# Fitting a minibinder to a helix and loop of a Rheinheimera response regulator

The chemical problem at this site was how to cover greasy side chains with polar and charged ones right beside them. The target, a response regulator from Rheinheimera, offered a helix bearing isoleucines and aromatic rings among lysine, asparagine and aspartate, plus a neighbouring loop.

Target sequence: MTVRVLILDDSKICRIFLANYLQDLLPKAQIIQAESGDDAVAQAAKNDIQLAILDYNVPDLTGLLVANKIRQSQPGCELALLTANLMRSVEEQAEESGVRYYRKPITADVTRQILQDSHFI

Starting binder, 67 residues: RSTEEKLVRMLVQVAGADPREVLSYARRIAAASPEEAARLAREYGRRLHMDPEQVLAFLRDYGRRQQ

The predicted pose of the binder on its target:
């Protein structure tokens, strides 16, 4: 089975770091990159996505709203919020929504943890 | 080729980074006190338009591997 991972971050450099760590840890994964919430939702509507890794702060939506939209169309998709946003309210909202919360910076270790918690490695 | 070497190449291509300068900052950050490493990461982050915490995490690891 091909694992398709959607990554949402409006920073091209963040997407580069995350994509490279993902490819290292899960070499057969297909990585779909989105730079806006609307694009992420559109990609999830037309592709089977097994894991979505979402930044909270994107220009048009929040990553948590995107997670909720993706869950509606793909209830089996693993959802992870990976963000520099340290507000306790964001962490609490993610927990209430069943979305796992992870903190930037983007490292091999945090990427590994996301994949392990999602049961891909 | 390590993931870190691939990332340096991508920084050269996308951010216009000089690979010799990346290595120089990485070695300096890896050897510095926490305060000096943070200062260097802010300095180089401004030049690359990158978040200083991301610069620090990456370059400290890269600098230690290039010892």
């Amino acid at each position: 089975m091909t694992v398709r991972v959607l990554i949402l971050d409006d920073s091209k450099i963040c997407r580069i770091f995350l994509a490279n760590y993902l490819q290292d840890l899960l070499p057969k994964a297909q990585i779909i990159q989105a730079e806006s919430g609307d694009d992420a939702v559109a990609q999830a509507a037309k592709n089977d996505i097994q894991l979505a890794i979402l930044d909270y702060n994107v220009p048009d939506l929040t990553g948590l709203l995107v997670a909720n939209k993706i869950r509606q169309s793909q209830p089996g998709c693993e959802l992870a919020l990976l963000t520099a946003n340290l507000m306790r309210s964001v962490e609490e909202q993610a927990e209430e929504s069943g979305v796992r919360y992870y903190r930037k910076p983007i490292t091999a270790d945090v990427t590994r943890q996301i994949l392990q918690d999602s049961h891909f490695i | 080729r390590s993931t870190e070497e691939k990332l340096v190449r991508m920084l050269v291509q996308v951010a216009g980074a000089d690979p010799r300068e990346v290595l120089s900052y990485a070695r300096r950050i890896a050897a510095a006190s926490p305060e000096e490493a943070a200062r260097l990461a802010r300095e180089y982050g401004r030049r690359l338009h990158m978040d200083p915490e991301q610069v620090l995490a990456f370059l400290r690891d890269y600098g230690r591997r290039q010892q």

The target helix contributed Lys12, Ile13, Ile16, Phe17, Asn20, Tyr21 and Asp24, and the loop contributed Pro105, Ile106 and Thr107. The binder faced them mainly with helices 1 and 4. All structures and binding effects here were computed, and none is an experimental result. Each variant was compared with the parent, meaning the best design at that point.

## The hydrophobic middle of the site

M10K was predicted to weaken binding. In helix 1, the binder's Met10 had rested against target Ile16, and lysine reached the same residue. The likely cost was therefore chemical, with a positive charge brought next to a nonpolar surface and not far from target Lys12.

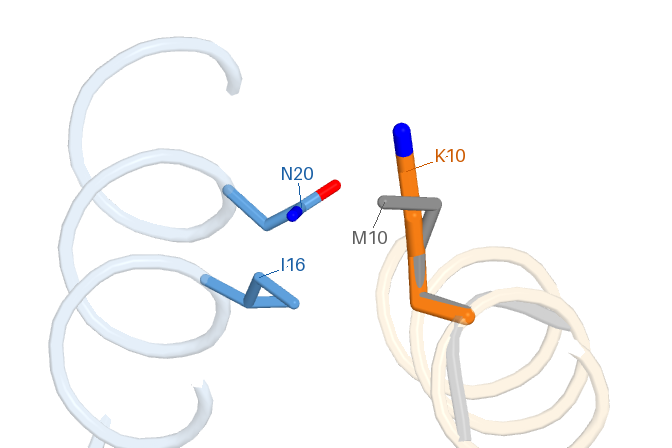
M10K near target Ile16 and Asn20, with the old side chain in gray, the new one in orange and target residues in blue. The close-ups each come from a single predicted structure, whose polar contacts are dashed; some don't hold up in repeat predictions, and the text doesn't count them.

F58L, in helix 4, gave a large predicted loss. Leucine still met target Phe17, as the binder's Phe58 had, but probably covered the ring less well than another aromatic did. The hydrogen bond from binder Thr3 to target Asp24 also disappeared.

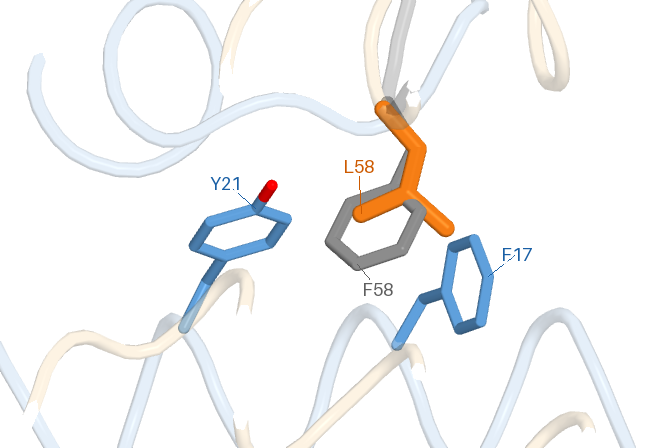
F58L beside target Phe17 and Tyr21.

## Around the target loop and Lys12

With A57M, predicted binding was sharply reduced. The binder's Ala57, in helix 4, had sat against target Pro105, whereas the methionine variant could not be placed reliably on the target. The helix may have approached the loop too closely to admit a long side chain.

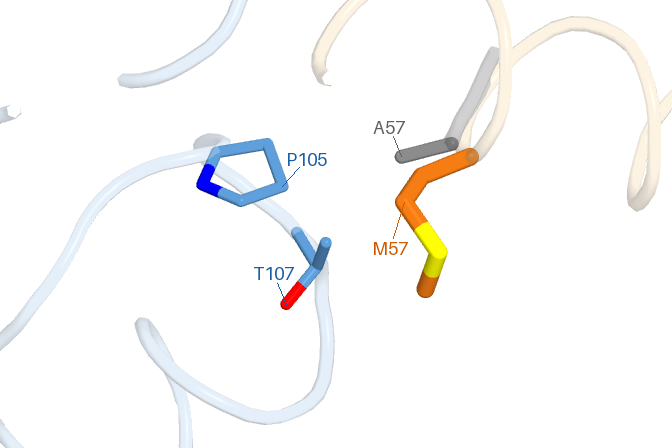
A57M facing target Pro105 and Thr107.

V14A was expected to hurt badly. Val14, in binder helix 1, had touched target Lys12 and Ile16, and with alanine the binding arrangement became uncertain. Valine's branches presumably supplied nonpolar contact with the isoleucine and the lysine's carbon chain that a lone methyl group could not.

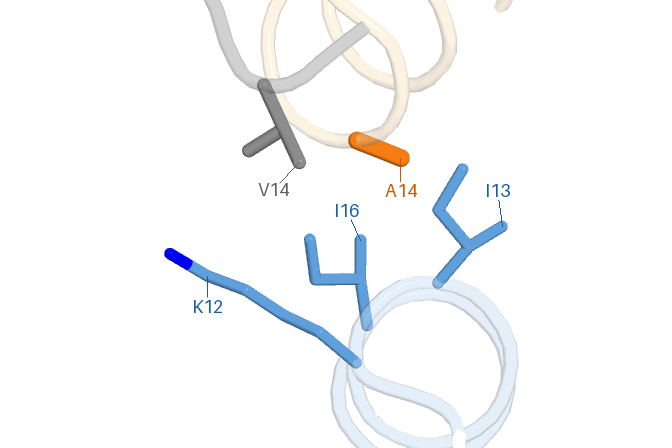
V14A, laid onto the parent's pose, with target Lys12, Ile13 and Ile16.

Q54M brought a predicted loss. From helix 4, the binder's Gln54 had contacted target Phe17, Pro105 and Ile106 and formed a hydrogen bond to the Ile106 backbone. Methionine lay against target Ile13, Cys14 and Phe17 instead. Its new nonpolar contacts apparently did not repay the lost hold on the loop.

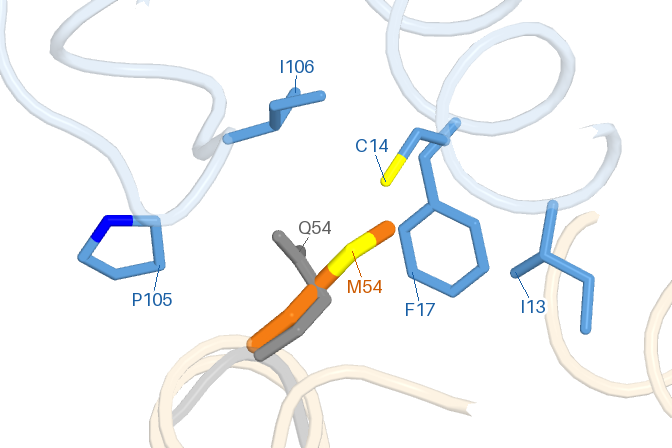
Q54M among target Ile13, Cys14, Phe17, Pro105 and Ile106.

The double edit V14F/F58L was predicted to weaken binding greatly. No dependable complex emerged to replace the one in which binder Val14 met target Lys12 and Ile16 and binder Phe58 met target Phe17. Phenylalanine may have been too bulky at position 14, but F58L alone had already caused a large predicted loss, so V14F could not be judged separately.

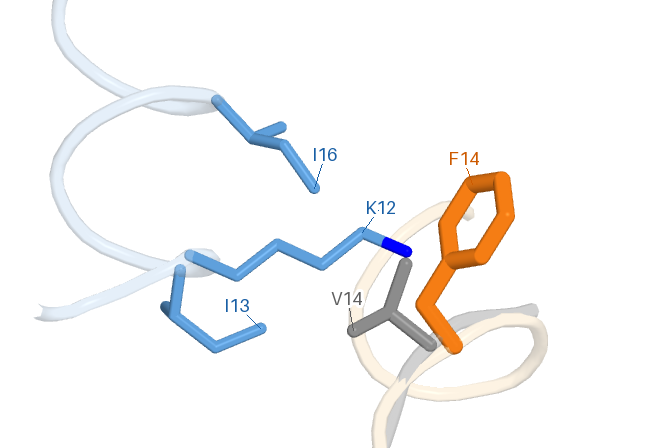
The V14F edit of the pair, with target Lys12, Ile13 and Ile16.

## Along the target helix, from Asp24 to Ile13

For L7Q, the predicted loss was large. Leu7, in binder helix 1, had nestled among target Ile16, Phe17, Asn20 and Tyr21, and the glutamine variant found no convincing position on the target. An amide gives up its hydrogen bonds to water on burial, and this largely nonpolar spot probably offered little in return.

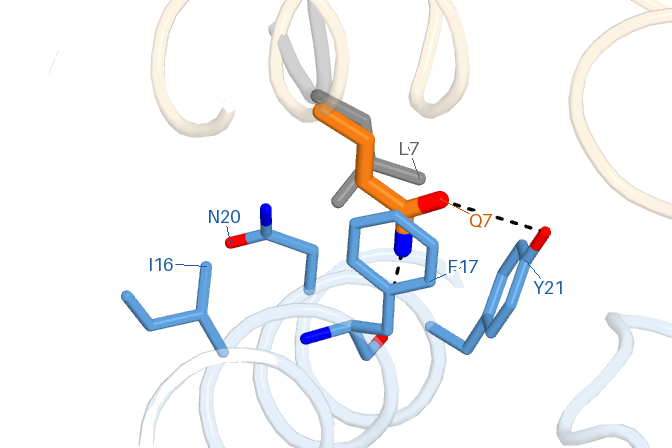
L7Q amid target Ile16, Phe17, Asn20 and Tyr21.

T3D, too, was expected to hurt severely. Near the start of helix 1, the binder's Thr3 had lain against target Asn20, Tyr21 and Asp24, with a hydrogen bond to Asp24. Aspartate left the docking in doubt, plausibly because it set one negative charge against another.

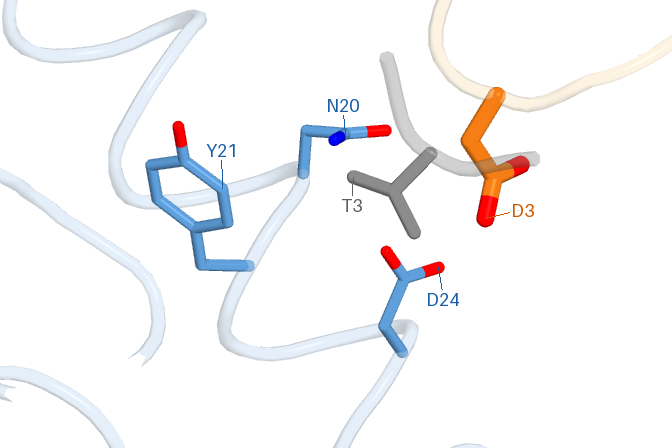
T3D next to target Asn20, Tyr21 and Asp24.

Predicted binding fell steeply with M50I/E53I. Met50, in a binder loop, had spanned target Ile13 and Phe17, while isoleucine reached only Ile13. In helix 4, Ile53 settled against target Pro105, which Glu53 had only grazed. Shorter reach at position 50 or the removal of a surface charge could have mattered, but neither edit was tested alone.

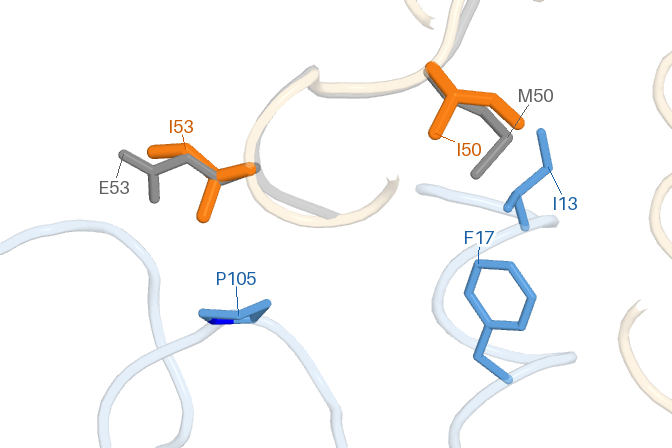
M50I/E53I with target Ile13, Phe17 and Pro105.

A15Q was predicted to strengthen binding. The binder's Ala15, in helix 1, had hardly reached target Ile13, and glutamine made proper contact with it, although binder Gln54 lost touch with target Phe17. Glutamine's methylene groups may have covered the isoleucine while its amide stayed near water. This variant became the parent.

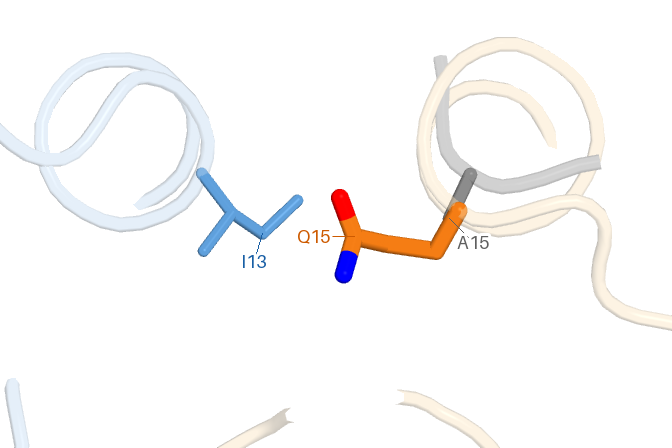
A15Q beside target Ile13.

On the new parent, F58L reduced predicted binding, though by less than it had before. Leucine again kept the contact with target Phe17. The binder's Leu11 and Gln54 gained contacts with that ring, while its Leu7 lost target Ile16. Neighbours may have partly compensated, but in both backgrounds the predictions preferred the aromatic side chain.

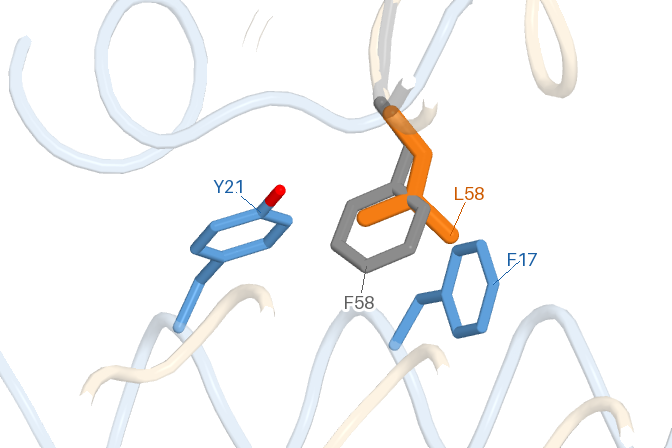
F58L in the Gln15 background, with target Phe17 and Tyr21.

## The edges of the interface

Q15V/A57K produced a large predicted loss. In the parent, binder Gln15 had met target Ile13 and binder Ala57 had met target Pro105, but this variant had no trustworthy bound arrangement. Crowding by lysine would fit the A57M result, although the valine could also have contributed.

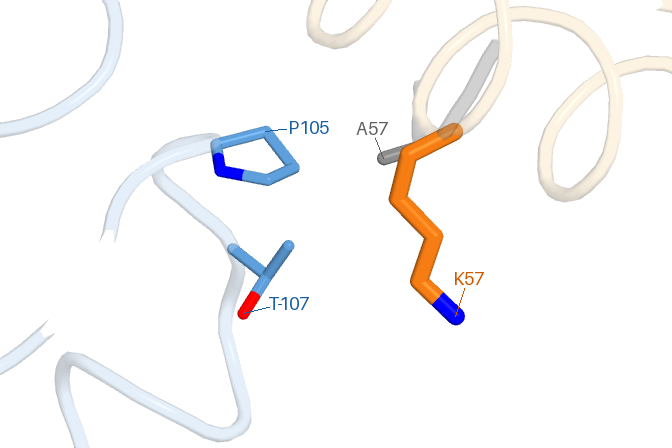
The A57K edit of the pair, facing target Pro105 and Thr107.

With T3V, predicted binding improved. Valine has nearly the shape of threonine, with a methyl in place of the hydroxyl, and it kept the contacts with target Asn20, Tyr21 and Asp24 while giving up the hydrogen bond to Asp24. That bond was evidently dispensable, perhaps because water competed for it and a nonpolar branch suited the tyrosine ring better. T3V joined A15Q in the parent.

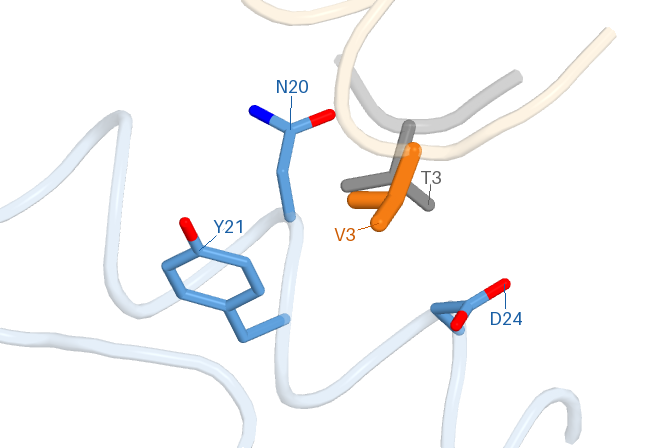
T3V against target Asn20, Tyr21 and Asp24.

D61E left predicted binding essentially unchanged. The binder's Asp61, in helix 4, had only brushed target Tyr21, and glutamate made no lasting contact with the target. Exchanging two acids at so peripheral a position probably altered little, and the parent kept Asp61.

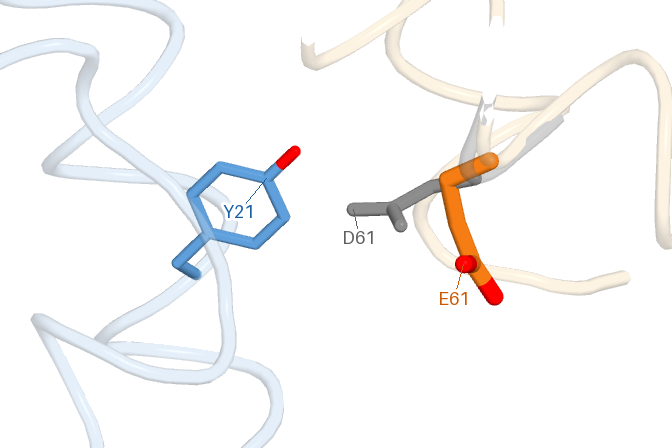
D61E near target Tyr21.

V3M was expected to hurt. Methionine touched the same target residues as valine, Asn20, Tyr21 and Asp24, but the surroundings changed. Binder Lys6 gained contact and a hydrogen bond with target Asn20, while binder Leu7 lost target Ile16 and binder Met50 lost target Phe17. This suggested that position 3 needed a compact shape as well as nonpolar character.

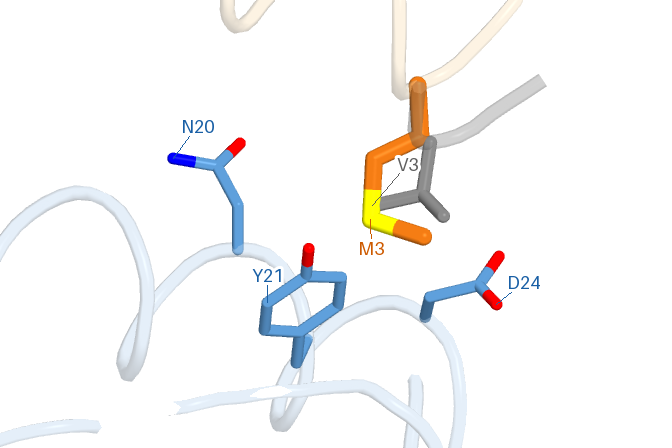
V3M with target Asn20, Tyr21 and Asp24.

## Helix 1 against the target helix

M10A/G45A gave a predicted gain. Where binder Met10 had leaned on target Ile16, alanine only skimmed Ile13 and Ile16. Position 45, in binder helix 3, had no persistent target contact before or after. Binder Leu7 and Val14 also lost target Ile16, and binder Met50 lost target Phe17, so the contacts did not explain the gain. Alanine might have steadied helix 3 better than glycine, or relieved crowding at position 10, but the effects were not separated. Both edits were carried into the parent.

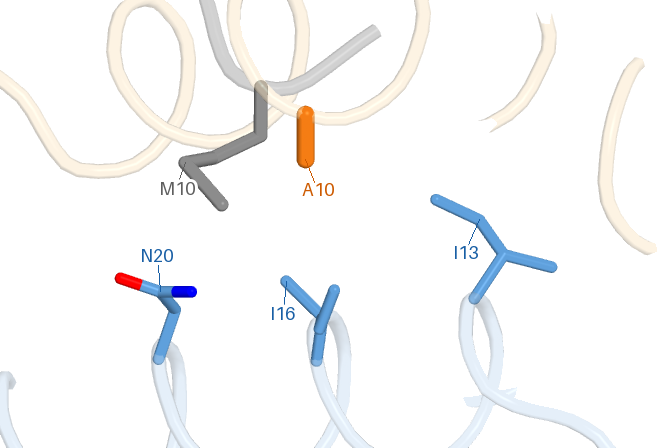
The M10A edit of the pair, with target Ile13, Ile16 and Asn20.

A10R reduced predicted binding drastically. The binder's Ala10 had sat just within reach of target Ile13 and Ile16, and with arginine the complex could no longer be modelled with confidence. Together with M10K, this suggested that a long, positive side chain was poorly suited to a spot near these isoleucines and target Lys12.

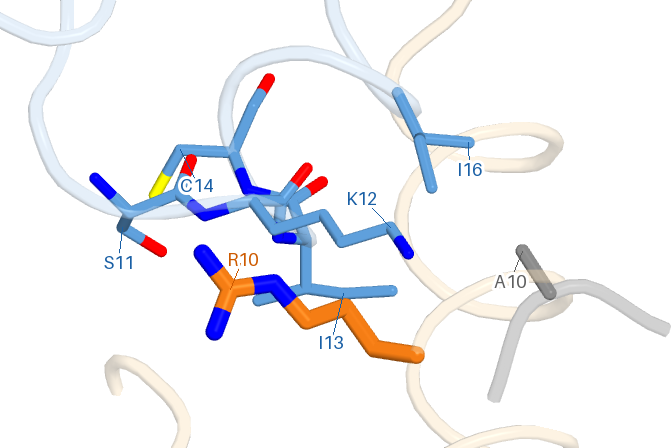
A10R, laid onto the parent's pose, with target Ser11, Lys12, Ile13, Cys14 and Ile16.

The reversion Q15A was predicted to weaken binding. The binder's Gln15 had covered target Ile13, whereas alanine held no regular contact with the target. Binder Leu7 regained target Ile16, apparently without making up the difference. The result supported the value of glutamine's reach in a second background.

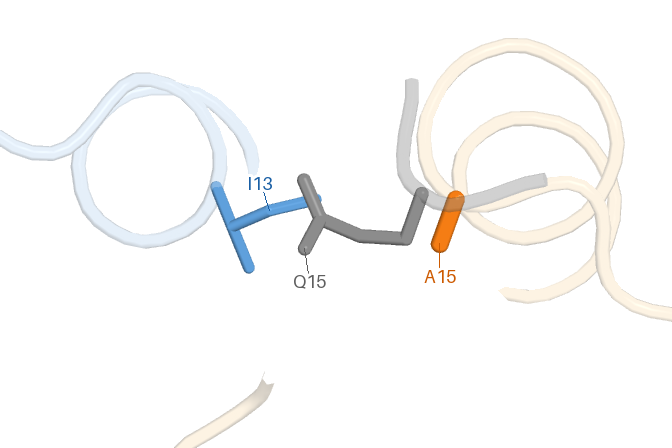
Q15A beside target Ile13.

L7Y led to a large predicted loss. Tyrosine kept leucine's contacts with target Phe17, Asn20 and Tyr21, and added hydrogen bonds to the Tyr21 backbone and to Asp24. Binder Lys6 also gained contact with target Asn20 and a salt bridge to target Asp24, but binder Val3 lost target Asn20 and Tyr21. The larger ring may have pushed the start of helix 1 out of place, at a cost the extra polar bonds did not cover.

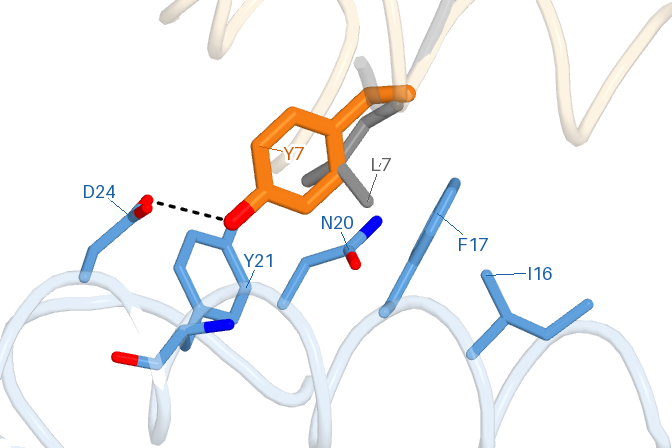
L7Y among target Ile16, Phe17, Asn20, Tyr21 and Asp24.

## What the target wants from a binder

The best design carried T3V/M10A/A15Q/G45A. Its predicted binding was much improved over the start, and its interface was modelled with confidence.

Final sequence: RSVEEKLVRALVQVQGADPREVLSYARRIAAASPEEAARLAREYARRLHMDPEQVLAFLRDYGRRQQ

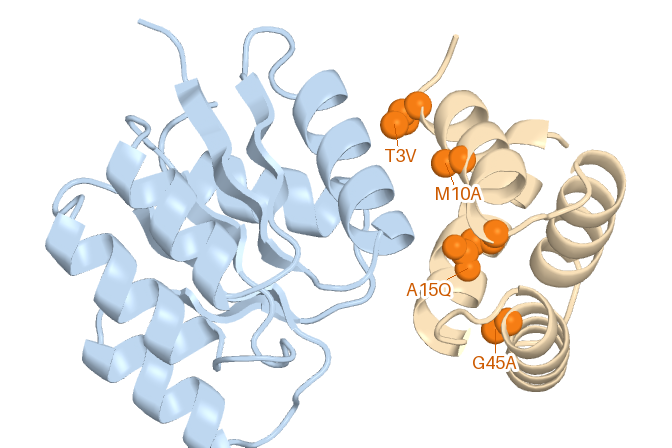
The final complex, with the target in pale blue, the binder in pale orange and side chains that differ from the start as orange spheres.

Along binder helix 1, the predictions favored compact nonpolar side chains: Val3 against target Asn20, Tyr21 and Asp24, Leu7 against target Phe17, Asn20 and Tyr21, and Val14 against target Lys12. Binder Leu11, which was never edited, bridged target Ile13 and Phe17. Position 15 did better with glutamine, long enough to reach target Ile13, than with alanine. Alanines at binder positions 10 and 45 were supported only as a pair.

In helix 4, the predictions favored aromatic Phe58 on target Phe17, small Ala57 against target Pro105, and Gln54 with its hydrogen bond to the backbone of target Ile106. The binder's Met50 added cover for target Ile13, though its individual worth remained untested.

The predictions argued against an acid or a long side chain at binder position 3, an amide or a bulky ring at 7, positive charge at 10, shrinking 14 or 58, methionine at 54 and extra length at 57. Overall they favored a close nonpolar fit with a hydrogen bond to the target loop, and gave no sign that polar bonds to target Asn20 or Asp24 were worth disturbing that fit.